User: The target is the maturase-specific domain of a group II intron protein from Williamwhitmania taraxaci, and the binder is a nanobody.

Target sequence: MFAYTHYEHKVITNTNTNDMVAAIKAKLWQWQLKRKKKQADSLQQSTNLQHYVLMHKGTLRVMSARRIRNMRKKGILDKSFGWLRLNEIALYKTK

Starting nanobody: QVQLQESGGGLVQAGGSLRLSCAASGNLLIFLRVGWYRQAPGKERELVASILANGTINYADSVKGRFTISRDNAKNTVYLQMNSLKPEDTAVYYCAARLPPDILDPRASLDNYNYWGQGTQVTVSS

In silico complex, binder last:
């Protein structure tokens, strides 16, 4: 259906709908990140361990410094991985 | 897929100002780093300014004090305010975005961008 008036209306409507969906997804992602930061802060307070917000197996996760250290000891992380690299790729680190 | 679109380029007199925008659309992801790069004819592409998810900002020495990067998370848009423009700032300006790499990914660096915009021409006349 490509009548100029209908096509332009349909394209404009689809573009506005796609923009709205993208905006909603952006707010959901920002909300999820904020929630993970709060979770990380709470876990640091209860454990006295630093926590990081990062991507792991395709998912946004909170990980303790202890868990990450254990992953390094077990060879799960690449040989080049160090604490400087962790600070570069993490979205958040607790104090 | 995410698409990056630059806007705000153009022709301006030396000493003038421009504001570039980089808007992301499509399936939105959390970006670890968003950067502005520029490339003049016959030169290598160079970093101008970047902003990380944690708020850290970096500028090239040649633009410090004149350019300001900022982000509007609600609009998923990154801006580059360019003041006191000089002829040597003439270039095509590109925005680029880096997804946060998986902790298991051995080749992740901040310079390996997942998305690049098409570029916008900035021309500064003397």
């Amino acid at each position: 259906m490509f009548a100029y008036t209908h096509y332009e209306h349909k394209v404009i409507t689809n573009t506005n709908t796609n923009d709205m969906v993208a905006a909603i997804k952006a707010k959901l992602w920002q909300w999820q990140l904020k929630r993970k930061k709060k979770q990380a802060d709470s876990l640091q307070q209860s454990t006295n361990l630093q926590h990081y917000v990062l991507m792991h197996k395709g998912t946004l996760r909170v990980m303790s410094a202890r868990r990450i250290r254990n992953m390094r000891k077990k060879g799960i992380l690449d040989k080049s991985f160090g604490w400087l690299r962790l600070n570069e790729i993490a979205l958040y680190k607790t104090k | 897929q995410v698409q990056l679109q630059e806007s705000g380029g153009g022709l301006v007199q030396a000493g003038g100002s421009l504001r570039l925008s980089c808007a992301a659309s499509g399936n939105l992801l959390i970006f670890l780093r968003v950067g502005w790069y520029r490339q003049a004819p016959g030169k290598e592409r160079e970093l101008v300014a970047s902003i990380l998810a944690n708020g850290t900002i970096n500028y090239a020495d040649s633009v410090k004090g004149r350019f300001t990067i900022s982000r509007d998370n609600a609009k998923n848009t990154v801006y580059l305010q360019m003041n006191s423009l000089k002829p040597e700032d003439t270039a095509v300006y590109y925005c680029a975005a880096r997804l946060p790499p998986d902790i298991l990914d051995p080749r992740a660096s901040l310079d390996n961008y997942n998305y690049w915009g098409q570029g916008t021409q900035v021309t500064v006349s003397s």

What does the site look like?

Expert: It spans a helix bearing Ala26, Trp29 and Gln30, a strand and loop from Leu54 to Gly58, a loop around Leu77, and the stretch from Arg85 to Lys93. All structures and binding effects here come from evaluating computer models, not from measurement. Numbering is sequential along each chain, not an antibody scheme. Swaps are always in the binder, and the residues they touch are the target's.

User: The first design swaps isoleucine 30 to glycine, isoleucine 57 to threonine, proline 101 to tyrosine and leucine 104 to phenylalanine. Ile30 rests on Trp29, Leu33 and Leu91, Pro101 on Ile89, and Leu104 on His56 and Lys57, while Ile57 has no lasting contact. How does it fare?

Expert: It ranks lower than the start. Gly30 only grazes Trp29, Tyr101 skims Met55 and Ile89, and Thr57 stays clear. Phe104 trades Lys57 for Met71, Ile76 and Leu77. The binder's Asp102 loses its hydrogen bond to the Gly58 backbone and gains one to His56. No single swap can be blamed.

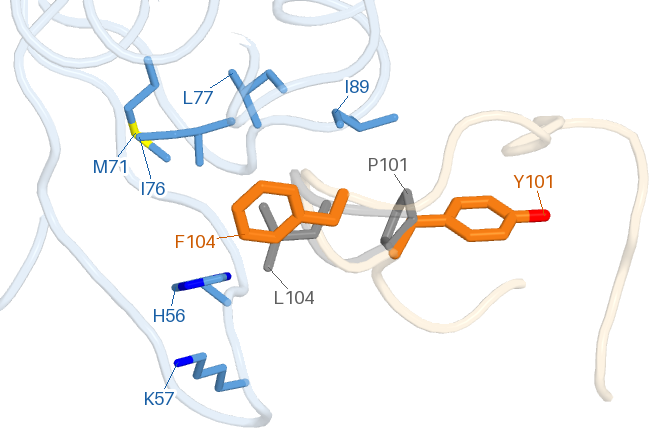
Leucine 104 to phenylalanine and proline 101 to tyrosine near His56, Leu77 and Ile89, with old side chains gray, new ones orange and target residues blue. Only one of the repeated predictions is pictured each time, with dashes for its possible hydrogen bonds; the text counts only contacts that most of the models share.

User: What about leucine 28 to isoleucine, leucine 29 to alanine, isoleucine 30 to asparagine and leucine 52 to asparagine? Leu28 lies against Ala26, Leu29 brushes Trp29, Ile30 has its hydrophobic patch, and Leu52 has no regular partner.

Expert: Predicted binding is essentially unchanged. Ile28 and Ala29 touch the helix lightly, Asn30 keeps only Trp29, and Asn52 stays free. The binder's Ala108 gains Ile89. These hydrophobic CDR1 side chains may contribute little.

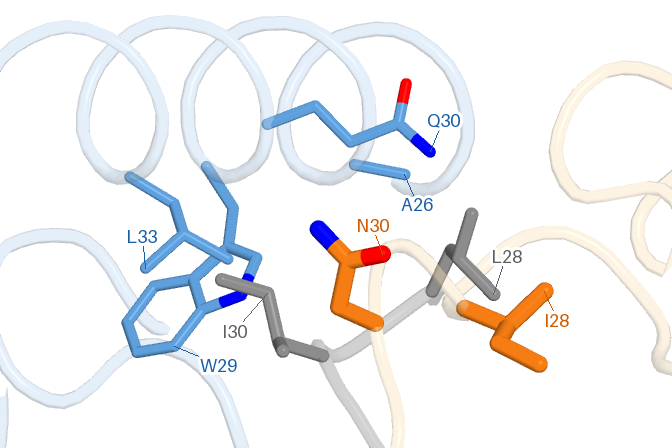
Isoleucine 30 to asparagine and leucine 28 to isoleucine beside Ala26 and Trp29, with the old binder overlaid on the new pose.

User: And leucine 28 to proline alone, changing that neighbor of Ala26?

Expert: The ranking holds level. Pro28 meets Lys25 and its backbone hydrogen-bonds to Trp29, while the binder's Ile103 loses Ile89. The gains and losses may cancel.

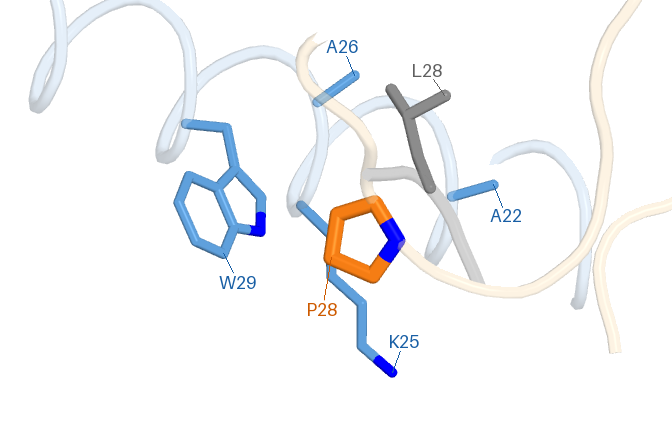
Leucine 28 to proline near Lys25, Ala26 and Trp29.

User: Asn27 hydrogen-bonds to Lys25. What does asparagine 27 to methionine do?

Expert: It makes no real difference to the rank. Met27 finds no consistent partner and the binder repositions, with its Phe31 reaching Trp29 and Leu33 as its Leu32 and Ile103 leave Ile89. The Lys25 bond seems dispensable.

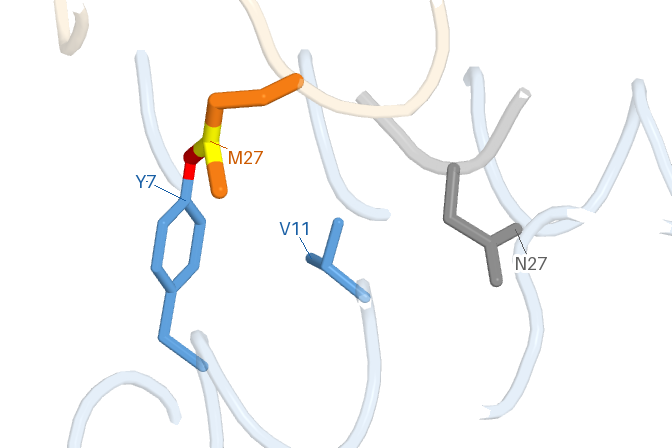
Asparagine 27 to methionine with the target's Tyr7 and Val11, the old binder overlaid on the new pose.

User: Take alanine 53 to isoleucine with proline 101 to tyrosine. Ala53 grazes Leu91, and Pro101 sits on Ile89.

Expert: This design is on a par with the start. Ile53 settles against Leu91, but Tyr101 only brushes Met55 and Ile89. The binder moves, its Pro100 losing Met55 and its Ile103 losing Ile89, which may offset the added packing.

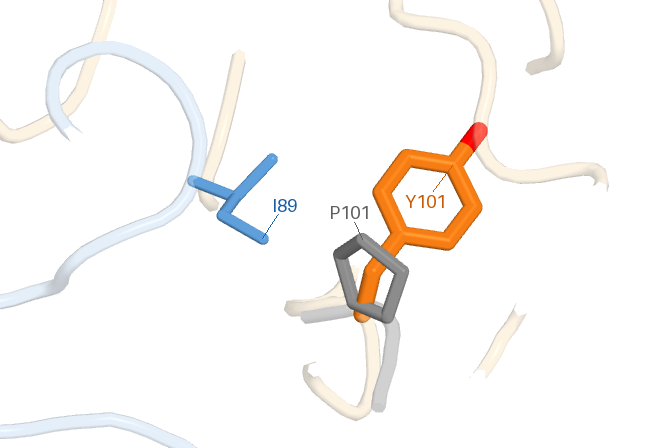
Proline 101 to tyrosine beside Ile89.

User: Asp102 lies against His56 and hydrogen-bonds to the backbone of Lys57 and Gly58. What happens with aspartate 102 to proline?

Expert: Predicted binding is far weaker. No reliable bound arrangement emerges, so there are no new contacts to describe. A carboxylate suits backbone NH groups, and proline both removes it and restricts the loop, probably undoing an anchor for CDR3.

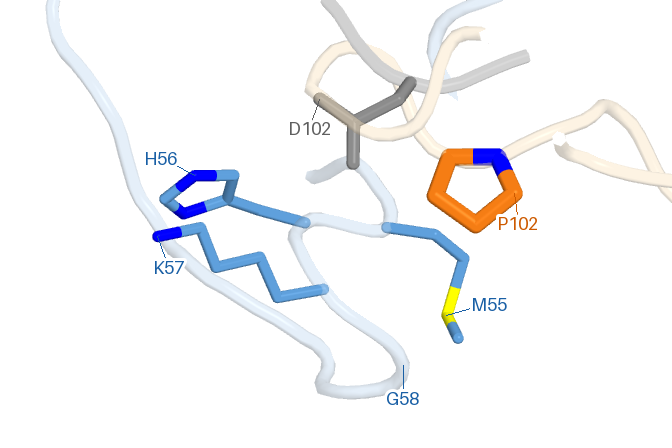
Aspartate 102 to proline beside Met55, His56, Lys57 and Gly58.

User: How about leucine 104 to tryptophan, where the leucine contacts His56 and Lys57?

Expert: That ranks lower, so the start remains the running best. Trp104 keeps Lys57 and reaches Ile76 but loses His56, while the binder's Ile103 adds Met63. As with phenylalanine, the ring gives up one of leucine's partners, suggesting that leucine's shape fits better.

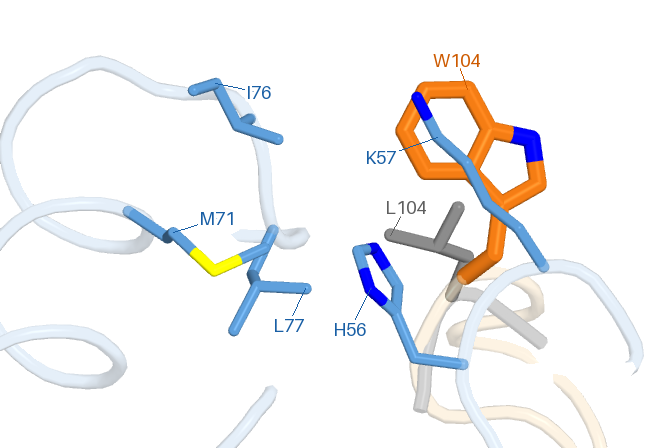
Leucine 104 to tryptophan near His56, Lys57 and Ile76.

User: In CDR2, Asn54 makes only glancing contact with Leu91. What comes of asparagine 54 to leucine?

Expert: Predicted binding is stronger, and this becomes the running best. The binder resettles with its Leu54 against Asn87, Ala90, Tyr92 and Lys93. A nonpolar side chain likely suits the methyl group, aromatic ring and lysine carbons there better than an amide.

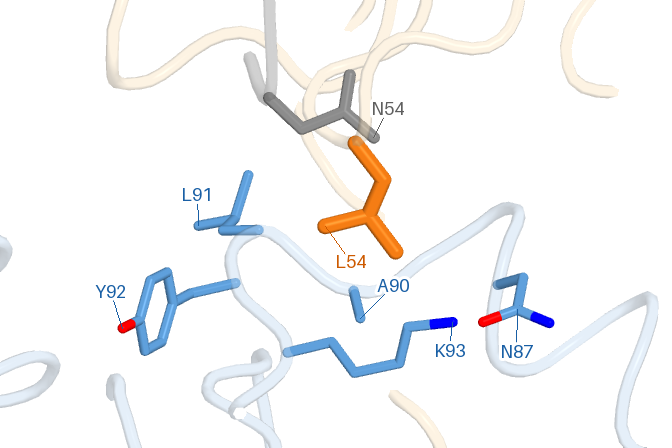
Asparagine 54 to leucine among Asn87, Ala90, Tyr92 and Lys93.

User: On that design, what about glycine 26 to aspartate? The glycine just brushes Ala26.

Expert: The rank hardly moves, and the swap is not kept. Asp26 skims Ala22 and Ala26, and the binder's Leu29 loses Gln30. The new charge has no evident partner.

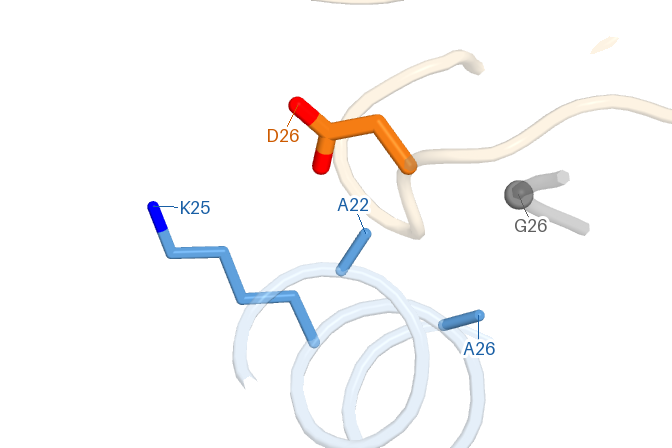
Glycine 26 to aspartate near Ala22, Lys25 and Ala26.

User: Consider leucine 29 to aspartate with proline 106 to glycine. In the running best, Leu29 rests on Gln30 and the Pro106 backbone hydrogen-bonds to Arg85.

Expert: The pair ranks higher, and both carry forward. Asp29 forms a salt bridge with Lys37, while Gly106 lightly touches Asp78, Ser80 and Arg85. The binder's Asp105 backbone takes up a bond to Arg85, and its Asn27 gains Gln30. Charge pairing or a more flexible CDR3 could explain it, but their effects cannot be separated.

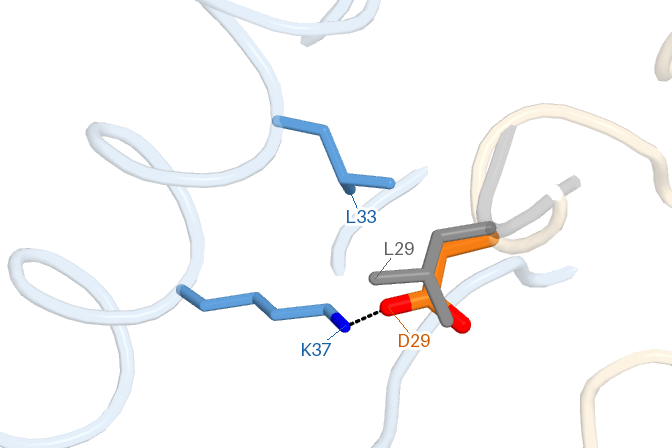
Leucine 29 to aspartate near Leu33 and Lys37, with the old binder overlaid on the new pose.

User: Ile30 now leans only on Trp29. What does isoleucine 30 to asparagine do alone?

Expert: Predicted binding stays much as it was, and so the running best stands. Asn30 also lies against Trp29, so that contact apparently does not require a hydrophobic residue.

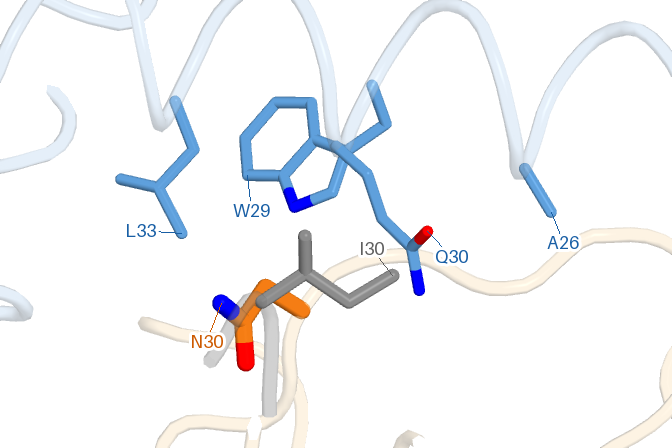
Isoleucine 30 to asparagine beside Ala26 and Trp29.

User: Suppose that swap comes with asparagine 27 to tyrosine, proline 101 to valine and alanine 108 to valine. Ile30 touches Trp29, Asn27 touches Gln30, Pro101 touches Ile89, and the Ala108 backbone bonds to Arg85.

Expert: This design ranks higher and becomes the running best with all four swaps. Tyr27 spreads over Ala26, Lys27 and Gln30, and Asn30 adds a hydrogen bond to the Ala26 backbone. Val101 grazes Met55, Arg85 and Ile89, and Val108 keeps the backbone bond. The binder's Asp29 loses its salt bridge, and its Leu32 loses Leu91. The tyrosine's broad cover of the helix may help, though no design isolates it.

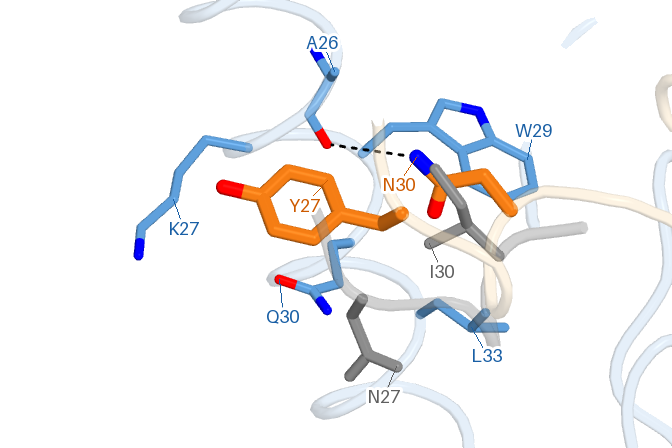
Isoleucine 30 to asparagine and asparagine 27 to tyrosine along Ala26, Lys27, Trp29 and Gln30.

User: What of leucine 104 to glutamine, glycine 106 to alanine, arginine 107 to lysine and valine 108 to alanine? Leu104 contacts His56 and Lys57, Gly106 and Arg107 skim Asp78 and Arg85, and the Val108 backbone bonds to Arg85.

Expert: Predicted binding is weaker. Gln104 holds Lys57 but loses His56. Ala106 meets Asp78, both new alanines bond to Arg85 through their backbones, and Lys107 only brushes Arg85. The binder's Ile103 exchanges Ile68 for Met63. Replacing Leu104 is a plausible cause, given the tryptophan result, but the other swaps may share the cost.

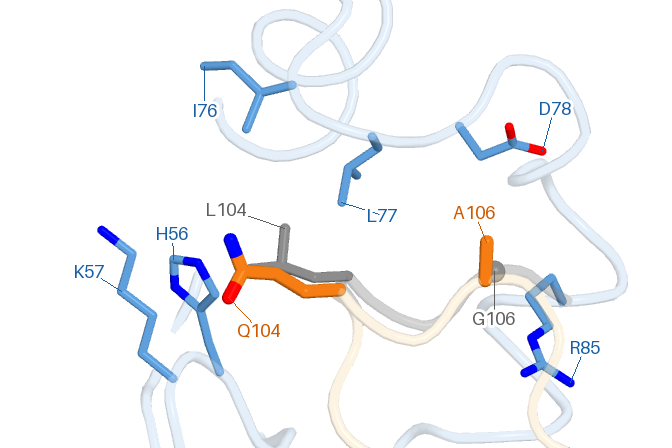
Leucine 104 to glutamine and glycine 106 to alanine near His56, Lys57, Asp78 and Arg85.

User: Another design has tyrosine 27 to asparagine, aspartate 29 to serine, leucine 52 to asparagine and valine 101 to proline. Tyr27 covers Ala26, Lys27 and Gln30, and Leu52 now meets Eu88's position on the target, Glu88. Asp29 grazes Gln30 and Leu33, and Val101 grazes Met55, Arg85 and Ile89.

Expert: It ranks below the running best. Asn27 keeps only Gln30, with a hydrogen bond, while Ser29 skims Leu33 and Asn52 skims Asn87. Pro101 and the binder's Leu110 settle on Ile89. Reduced packing at 27 and 52 may matter, as may the proline.

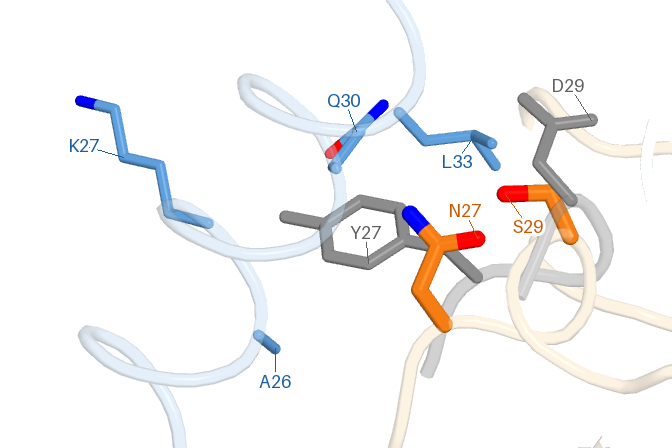
Tyrosine 27 to asparagine and aspartate 29 to serine near Ala26, Lys27, Gln30 and Leu33.

User: Gly106 is in light contact with Asp78 and Arg85. How does glycine 106 to glutamine do?

Expert: It comes out even, and glycine stays. Gln106 lies against Leu77 and Asp78 and hydrogen-bonds to the backbone of Ile76 and Asp78, while the binder's Ile103 loses Ile68. The new bonds may merely replace bonds to water.

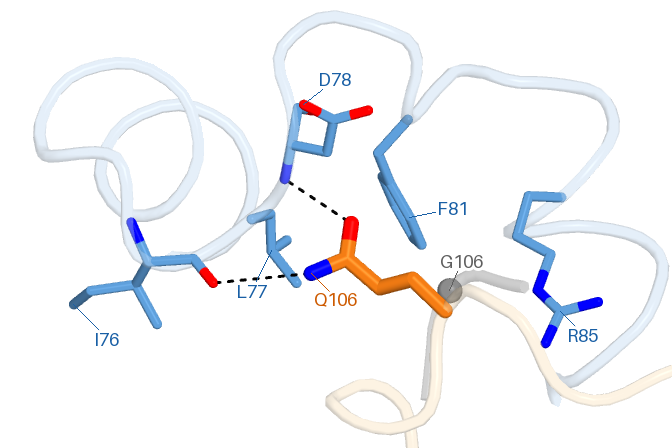
Glycine 106 to glutamine beside Ile76, Leu77 and Asp78.

User: And leucine 54 to valine with valine 101 to proline? The binder's Leu54 contacts Asn87, Ala90, Tyr92 and Lys93, and Val101 brushes Met55, Arg85 and Ile89.

Expert: Together they weaken predicted binding. Val54 keeps Ala90 and Tyr92 but loses Asn87 and Lys93, while Pro101 and the binder's Leu110 meet Ile89. Valine may be too short, although both designs that restore Pro101 rank lower, so it could also contribute.

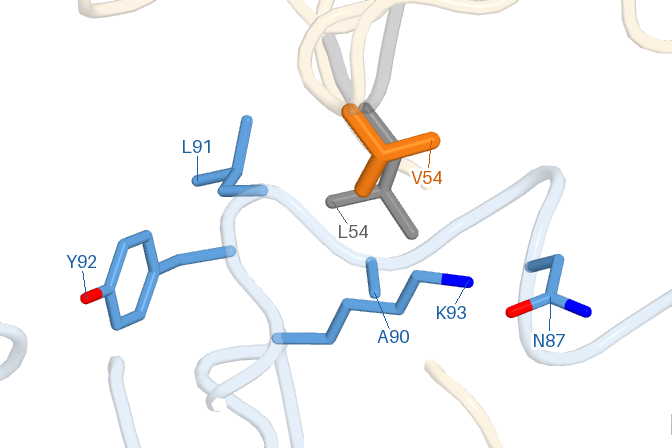
Leucine 54 to valine among Asn87, Ala90, Tyr92 and Lys93.

User: Which design is best overall?

Expert: The one carrying Tyr27, Asp29, Asn30, Leu54, Val101, Gly106 and Val108. It ranks far higher than the start, with a confidently predicted interface.

Its sequence: QVQLQESGGGLVQAGGSLRLSCAASGYLDNFLRVGWYRQAPGKERELVASILALGTINYADSVKGRFTISRDNAKNTVYLQMNSLKPEDTAVYYCAARLPVDILDGRVSLDNYNYWGQGTQVTVSS

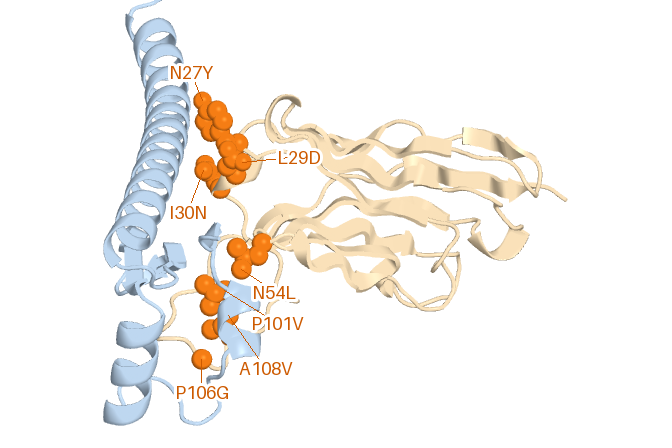
The whole final complex, with the target pale blue, the binder pale orange and side chains that differ from the start as orange spheres.

User: What does this target want from a binder?

Expert: The predictions favor a CDR3 anchored at the target's Met55 to Gly58. Aspartate at 102 bonds to that backbone, and leucine at 104 rests on His56 and Lys57. Ile103, never swapped, pairs its backbone with Met55 and nestles among the target's Leu54, Ile68, Leu77, Phe81 and Ile89. The binder's backbone at 105 and 108 holds Arg85.

In CDR2 they favor a hydrophobic side chain with leucine's reach at 54, against Ala90 and Tyr92, the only swap to raise the rank alone. Tyrosine at 27 across the helix and valine at 101 have support only in combination. Binder positions 26, 28, 30 and 106 tolerate change, and extra contacts there do not guarantee a gain.

The predictions argue most strongly against proline at 102, then against tryptophan at 104. Less certainly, they disfavor phenylalanine or glutamine at 104 and valine at 54.